Interviewer: An arginine stands on a strand of our target, a DUF4265 domain-containing protein from Chitinophagaceae, right beside a hydrophobic patch. We start with an 83-residue minibinder.

The target sequence: MSNSKIVFTFSDINGDRHIENLWASQNGTCFRIENIPFFTPGIAYGDIVSVKEINGVLHFEQLIEPSGHSTVQMVFREEEDIIPSMKELEQMGCAWEASSSNKLIALNIPYDVQYAMVLNYLENGDEELKWTFREACMNHN

The starting binder: MKLKDLSPSFYEKIIKDIAKYFGVDEETADFILNFFGADFDEEDVEELKEYYEENSSGSSPDSTVVSFFSFRRRLRRLLRKRR

Computed backbone of the complex, before any changes:
């Protein structure tokens, strides 16, 4: 279990700034990300990052070493679809976290999972209007 | 044109449509709107406005803005240079 929180700042479509706190464990002078981001783009579970401490608060500075995992962020239309869909994605090798709202899901696609297979599933559900999603961090090529 | 450059009433209408579609409060819907459009530029926002104005009348219960984002994402994938 991680003992540190790191502040990540991201911009929305209007250029307004927002924050998300991510859990991290210390890794030498750097930190390893220990949860799946719900909003932050460009960061994945397991990434090694540097931080800047301001008034006792750790702020994200730079990605040092990508874990190789990819992050997808999803919003479900219906709560009842979440568990069956997440079971399918777990069978493909993915991990997930639910937000307090229960409709916002953070999905981790491990580096050794076939990205195209997961993406096809996500695109099918999006076309069926079950969810919308974005590829927040694409480490698979 | 950025999303915040739309009239306050139009922006509020989009937020209410998203909130209704996902069954969430308007603060959460505002966050979701930013989630949908996080990679959209000013040109995409102009297209959203035009699409919404052309498709808002007679719409089914599905949110017009959510449908636009899904369509734009698929188009961008088709146009994205694959490996």
């Amino acid at each position: 279990m991680s003992n540190s929180k790191i502040v990540f700042t991201f911009s929305d479509i209007n250029g307004d700034r927002h924050i998300e706190n991510l859990w991290a464990s210390q890794n030498g002078t750097c930190f390893r990300i220990e949860n799946i981001p719900f909003f932050t783009p460009g960061i994945a579970y397991g990434d090694i990052v540097s931080v800047k401490e301001i008034n006792g608060v750790l702020h994200f500075e730079q990605l040092i070493e990508p874990s190789g995992h990819s992050t997808v962020q999803m919003v479900f239309r219906e709560e009842e679809d979440i568990i069956p869909s997440m079971k399918e994605l777990e069978q493909m090798g993915c991990a997930w976290e639910a937000s307090s709202s229960n409709k916002l899901i953070a999905l981790n696609i491990p580096y050794d999972v076939q990205y195209a297979m997961v993406l096809n599933y996500l695109e099918n559900g999006d076309e069926e209007l079950k969810w919308t999603f974005r590829e927040a961090c694409m480490n698979h090529n | 044109m950025k999303l915040k450059d739309l009239s306050p009433s139009f922006y509020e209408k989009i937020i209410k449509d998203i909130a209704k579609y996902f069954g969430v409060d308007e603060e959460t819907a505002d966050f979701i709107l930013n989630f949908f459009g996080a990679d959209f530029d000013e040109e995409d926002v102009e297209e959203l406005k035009e699409y919404y104005e052309e498709n808002s009348s007679g719409s089914s219960p599905d949110s017009t803005v959510v449908s636009f984002f899904s369509f734009r994402r698929r188009l961008r994938r088709l146009l994205r240079k694959r490996r």

How do they meet?

Designer: That arginine is the target's Arg134, and the patch includes its Met74 and Val75. The binder's first two helices cover this region, while its fourth offers arginines to the target's acidic side chains. All structures and outcomes here are computed rather than measured, with each edit's effect inferred from how a model rates the predicted interface.

Interviewer: What happens if the binder takes Leu3 to Ala, Phe22 to Val, Phe36 to Leu and Ala38 to Glu?

Designer: The design is predicted to be harmful and has no reliable placement on the target. In the parent, meaning the best design so far, Phe22 of the first helix lies against target Val75, Phe76, Arg77 and Thr132. Valine probably covers less of that surface, though any of the edits could contribute.

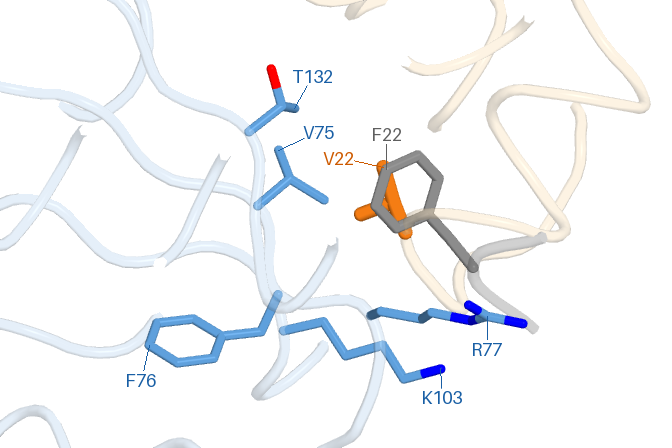
Phe22 to Val, laid onto the parent's pose near target Val75, Phe76 and Arg77, with the old side chain gray, the new one orange and target residues blue. These views use one predicted model apiece and draw its polar contacts as dashes; the text follows the consensus of the predictions, so the two can differ.

Interviewer: And Leu3 to Ser, Phe36 to Ala and Arg74 to Glu?

Designer: Together they are predicted to be harmless, but the parent stays. The edited positions lose their contacts, including Arg74's salt bridge to target Asp126. The binder shifts, and new hydrogen bonds from its Arg72 and Arg73 to the target backbone may compensate.

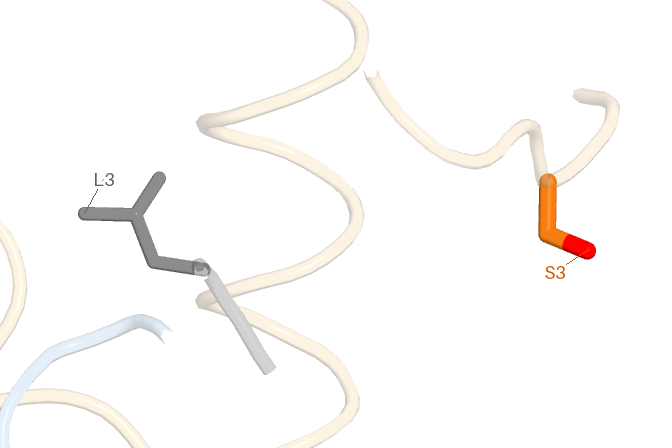
Leu3 to Ser, with the old binder laid onto the new pose and no target residue close enough to draw.

Interviewer: What about Glu27 to Lys with Val66 to Leu?

Designer: The calculation disfavors the pair. Neither original residue, in the second and fourth helices, touches the target consistently, and the new complex is uncertain, so contacts don't explain it.

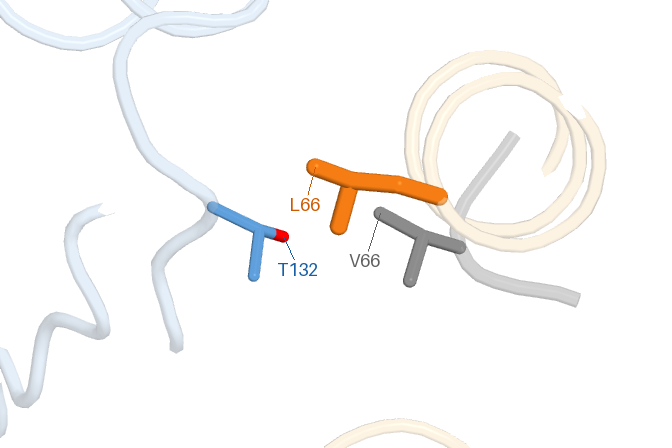
Val66 to Leu beside target Thr132.

Interviewer: How do Leu3 to Ile and Phe35 to Tyr fare?

Designer: This design is less likely to bind, by the model, and finds no dependable position. Phe35, in the second helix, nestles among target Gln73, Met74, Val75, Phe133 and Arg134. An added hydroxyl may be hard to accommodate there, although that edit isn't isolated.

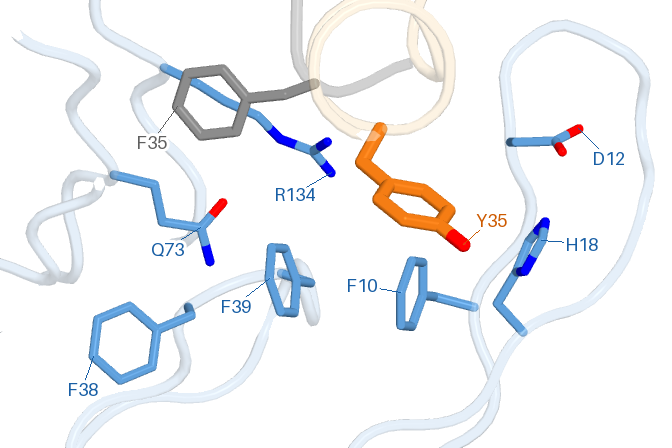
Phe35 to Tyr with target Phe10, Phe39, Gln73 and Arg134.

Interviewer: And Tyr21 to Ile with Phe35 to Trp?

Designer: They are predicted to be harmful, leaving the docking unresolved. Tyr21 only grazes target Arg77 and Leu129, whereas Phe35 is closely surrounded, so I suspect tryptophan's bulk.

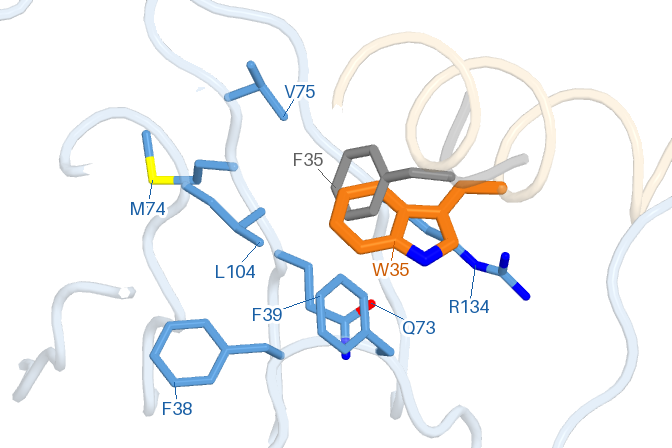
Phe35 to Trp among target Gln73, Met74, Val75 and Arg134.

Interviewer: What of Arg73 to Ser and Arg80 to Phe?

Designer: The calculation disfavors them and cannot place the binder with confidence. In the parent, these fourth-helix arginines form salt bridges with target Asp126 and Glu135, respectively. Removing positive charge opposite an acidic surface is a plausible cost.

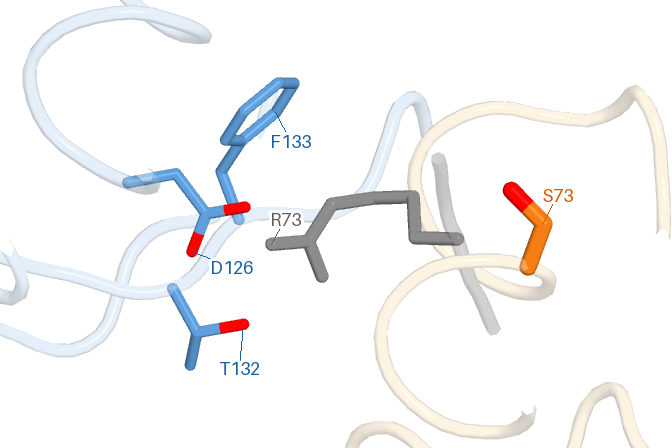
Arg73 to Ser near target Asp126, Thr132 and Phe133.

Interviewer: Suppose we combine Gly23 to Arg, Asn34 to Tyr, Phe36 to Leu and Lys49 to Leu.

Designer: That is predicted to be helpful, and it becomes the parent. Asn34 touches only target Asp12, while the tyrosine ring also reaches Phe10, Ser11 and Phe39, a good match for aromatic neighbors. The binder's loop residue Arg23 pairs with target Glu78, despite the like charge of Arg77 nearby. Leu36 keeps the contact with target Thr132, and binder position 49 still has no steady partner. The pose also shifts, so no single edit earns the credit.

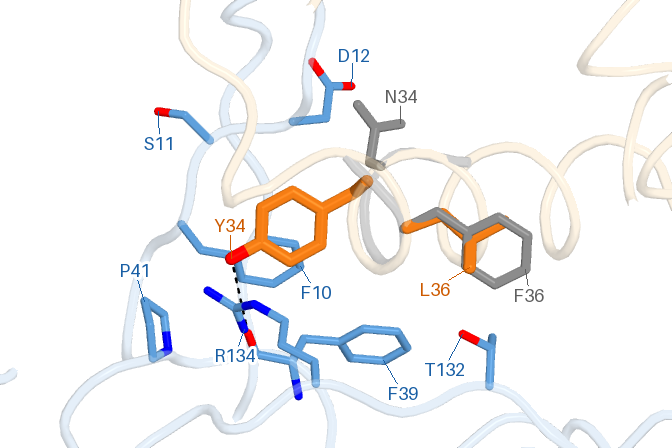
Asn34 to Tyr and Phe36 to Leu with target Phe10, Asp12, Phe39 and Thr132.

Interviewer: From there, what about Leu3 to Met, Arg23 to Leu, Phe35 to Tyr and Arg83 to Leu?

Designer: By the model, binding is less likely, and no clear arrangement emerges. Leu23 cannot keep the salt bridge to target Glu78, and tyrosine again may fit poorly at binder position 35. Their effects can't be separated from the other edits.

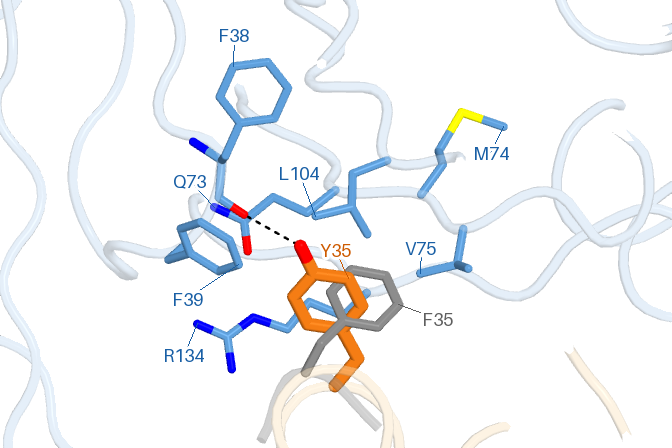
Phe35 to Tyr among target Gln73, Met74, Val75 and Leu104.

Interviewer: And Asp30 to Gly with Phe35 to Met?

Designer: The calculation favors this pair, and both carry forward. Met35 keeps phenylalanine's contacts with target Gln73, Met74 and Val75, reaches Leu104, and adds a backbone hydrogen bond to Arg134. A flexible hydrophobic chain may fit better than a rigid ring. Binder position 30 makes no lasting contact either way, but could act indirectly.

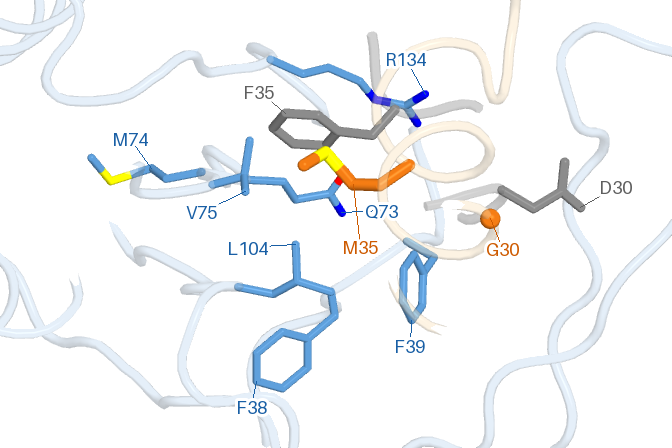
Phe35 to Met and Asp30 to Gly with target Met74, Val75, Leu104 and Arg134.

Interviewer: What do Leu3 to Ile, Tyr21 to Phe and Ala38 to Leu do?

Designer: They are predicted to be harmful. Ile3 and Phe21 keep their predecessors' contacts, and Leu38, in a loop, adds packing against target Pro41 and Arg134. However, the binder's Met35 loses its hydrogen bond to that arginine, so the extra bulk may disturb the local fit.

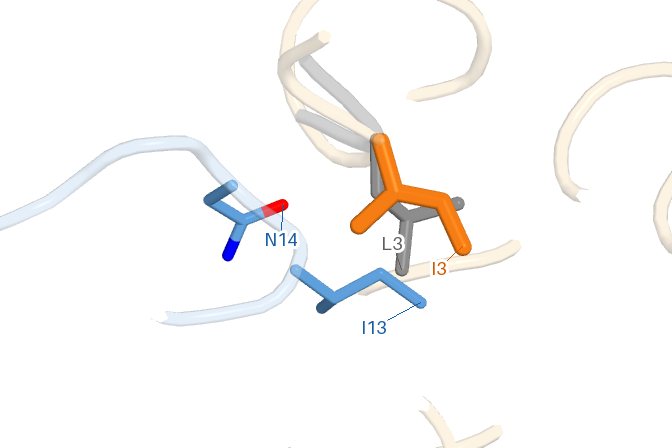
Leu3 to Ile beside target Ile13 and Asn14.

Interviewer: How about Leu33 to Phe, Ala38 to Leu, Phe69 to Gln and Arg80 to Phe?

Designer: That design is far less likely to bind, by the model, with no trustworthy pose. Phe80 cannot replace arginine's salt bridges to target Glu123 and Glu135, and Gln69 puts a polar group where a ring meets target Thr132. Either could matter, as could the added bulk at the other positions.

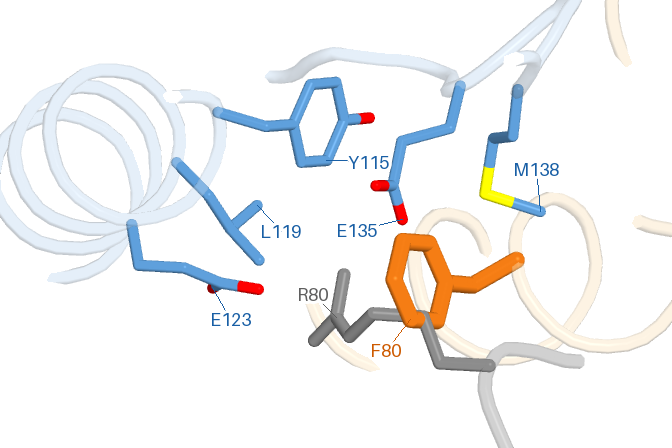
Arg80 to Phe, laid onto the parent's pose near target Leu119, Glu123 and Glu135.

Interviewer: And Phe69 to Ile alone?

Designer: It is predicted to be helpful and joins the parent. In the fourth helix, phenylalanine rests on target Thr132, while isoleucine also meets Leu129. The binder's Val66 now reaches that leucine too, and its Tyr34 hydrogen-bonds to target Arg134, although binder Met35 and Leu36 lose some contact. The smaller, branched side chain probably lets the helix seat better.

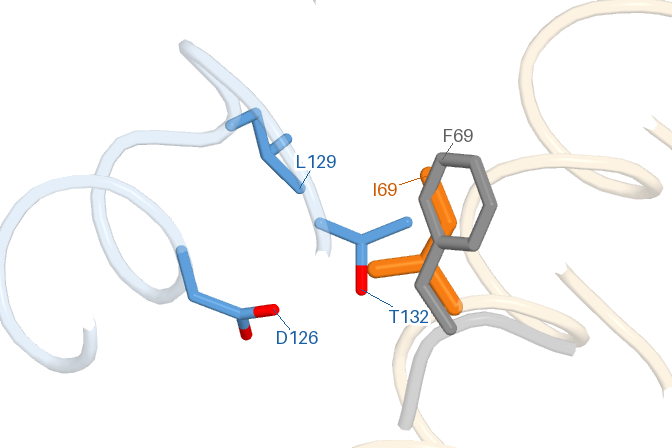
Phe69 to Ile with target Asp126, Leu129 and Thr132.

Interviewer: What about Phe10 to Val and Tyr11 to Lys in the binder's first helix?

Designer: The calculation strongly disfavors them. The pose shifts, Lys11 meets target Ile13 where tyrosine meets Asn14, and the binder's N-terminus loses contacts. Binder position 10 has no steady target partner before or after, so any role it has may lie in supporting the binder's fold.

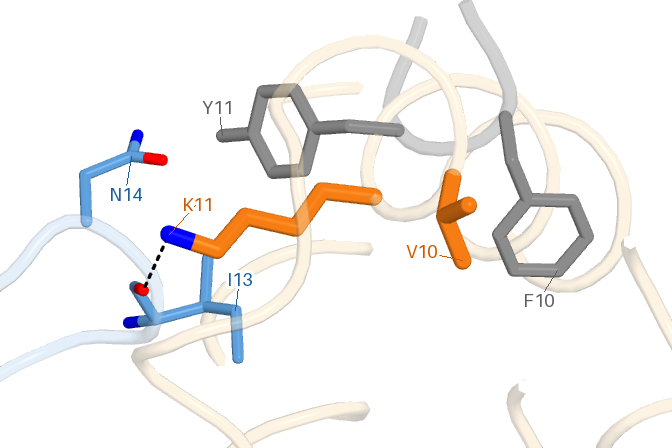
Tyr11 to Lys and Phe10 to Val near target Ile13 and Asn14.

Interviewer: And Tyr11 to Lys by itself?

Designer: That is predicted to be harmless, and the parent is unchanged. Lysine keeps the hydrogen bond to target Asn14 without tyrosine's packing. The same N-terminal contacts disappear, which suggests they are dispensable and points to Phe10 to Val as the previous design's problem.

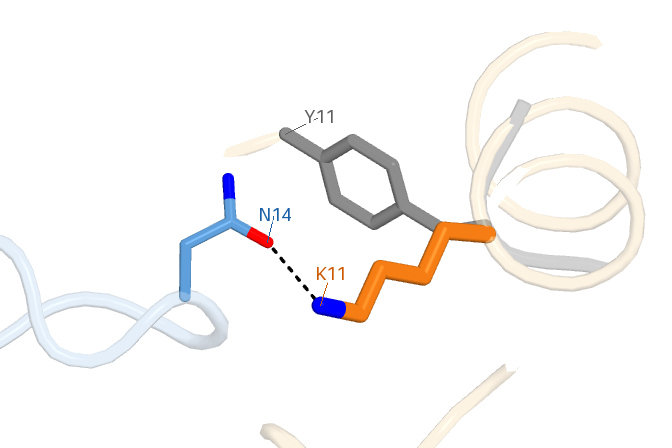
Tyr11 to Lys beside target Asn14.

Interviewer: What if Tyr11 to Lys comes with Tyr34 to Asn and Asp39 to Thr?

Designer: Binding becomes much less likely, by the model. In a shifted pose, Asn34 still meets target Ser11 and Asp12 but gives up Phe10, Phe39 and Arg134. Thr39, in a binder loop, loses aspartate's salt bridge to target Arg134. Since the lysine alone is tolerated, one or both of these edits probably account for the drop.

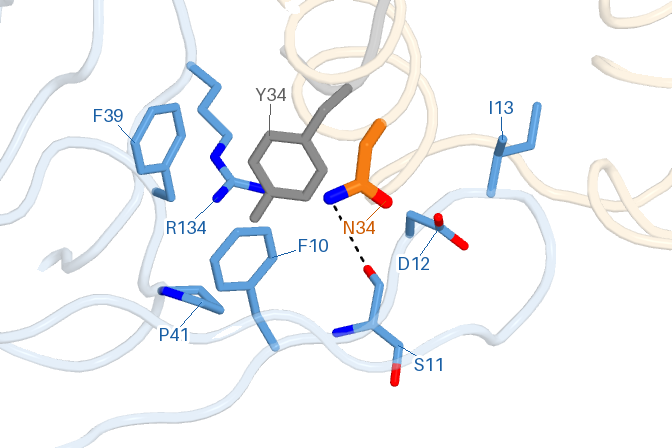
Tyr34 to Asn with target Phe10, Ser11, Asp12, Phe39 and Arg134.

Interviewer: And Met35 to Val, Arg80 to Lys and Arg83 to Ile?

Designer: They are predicted to be very harmful. Val35 touches target Arg134 instead of Gln73. Lys80 keeps the charge but loses the salt bridges to target Glu123 and Glu135, and Ile83 lets go of target Met138. Each replacement is shorter, so reach may be the shared problem.

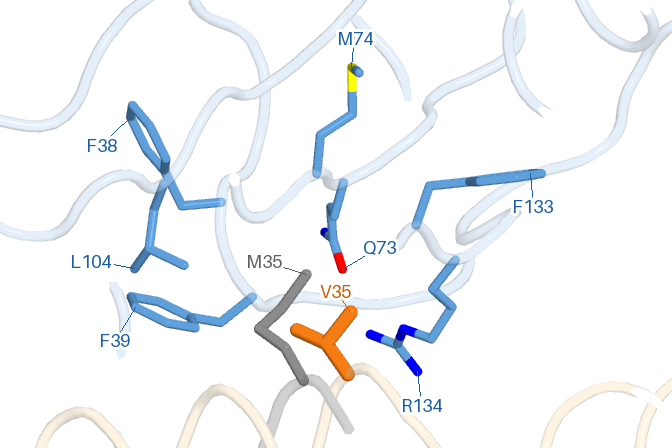
Met35 to Val among target Gln73, Met74, Leu104 and Arg134.

Interviewer: How do Tyr11 to Lys, Gly37 to Val and Lys81 to Ala fare?

Designer: The calculation favors them, and they are kept. Lys11 holds on to target Asn14, and the binder's Phe31 gains contact with target Phe10 and His18. Since the lysine alone changes little, the gain seems to need Val37, Ala81 or both. Neither touches the target steadily, so the contacts leave the reason open.

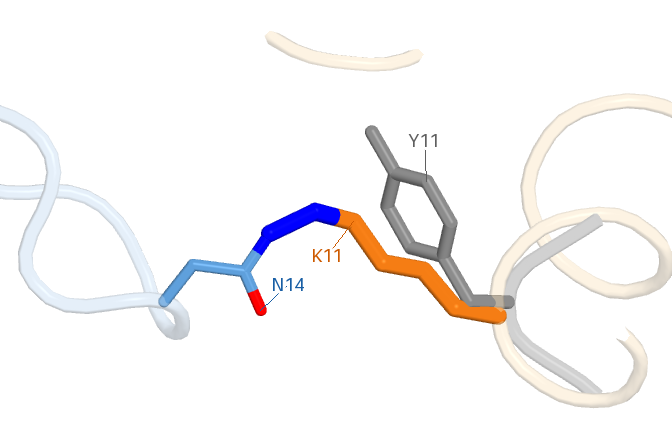
Tyr11 to Lys next to target Asn14.

Interviewer: Which design is best overall?

Designer: That one. By the model, it is far more likely to bind than the start, and its interface is confidently predicted.

Its sequence: MKLKDLSPSFKEKIIKDIAKYFRVDEETAGFILYMLVADFDEEDVEELLEYYEENSSGSSPDSTVVSFISFRRRLRRLLRARR

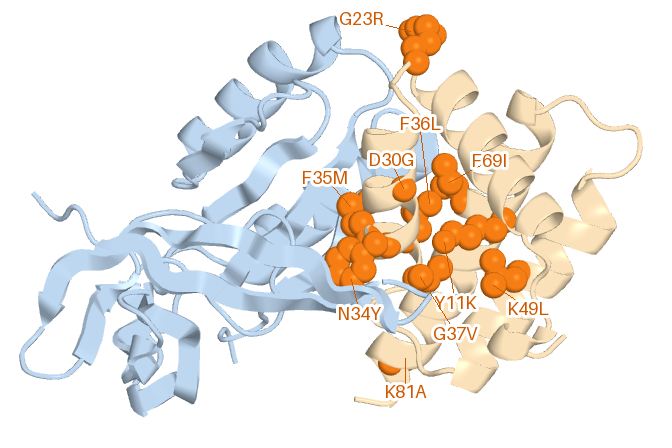
The whole final complex, with the target pale blue, the binder pale orange and side chains that differ from the start as orange spheres.

Interviewer: So what does this target want from a binder?

Designer: The predictions favor hydrophobic packing bordered by matched charges. The binder's Phe22, Ile32 and Met35 cover the patch around target Val75. Its aromatic Phe31 and Tyr34 meet target Phe10 and Phe39, and its acidic Asp39 pairs with target Arg134. Along the binder's fourth helix, Arg73, Arg76, Arg77 and Arg80 engage the acidic surface formed by target Glu123, Asp126, Glu127 and Glu135. Isoleucine is favored over phenylalanine at binder position 69, the only gain from a lone edit.

In the binder, the predictions disfavor designs that put tyrosine, tryptophan or valine at position 35, shrink Phe10, Phe22 or Tyr34, or replace Arg80, even with lysine. Most of those edits come in combinations, so the warnings about individual positions remain inferences.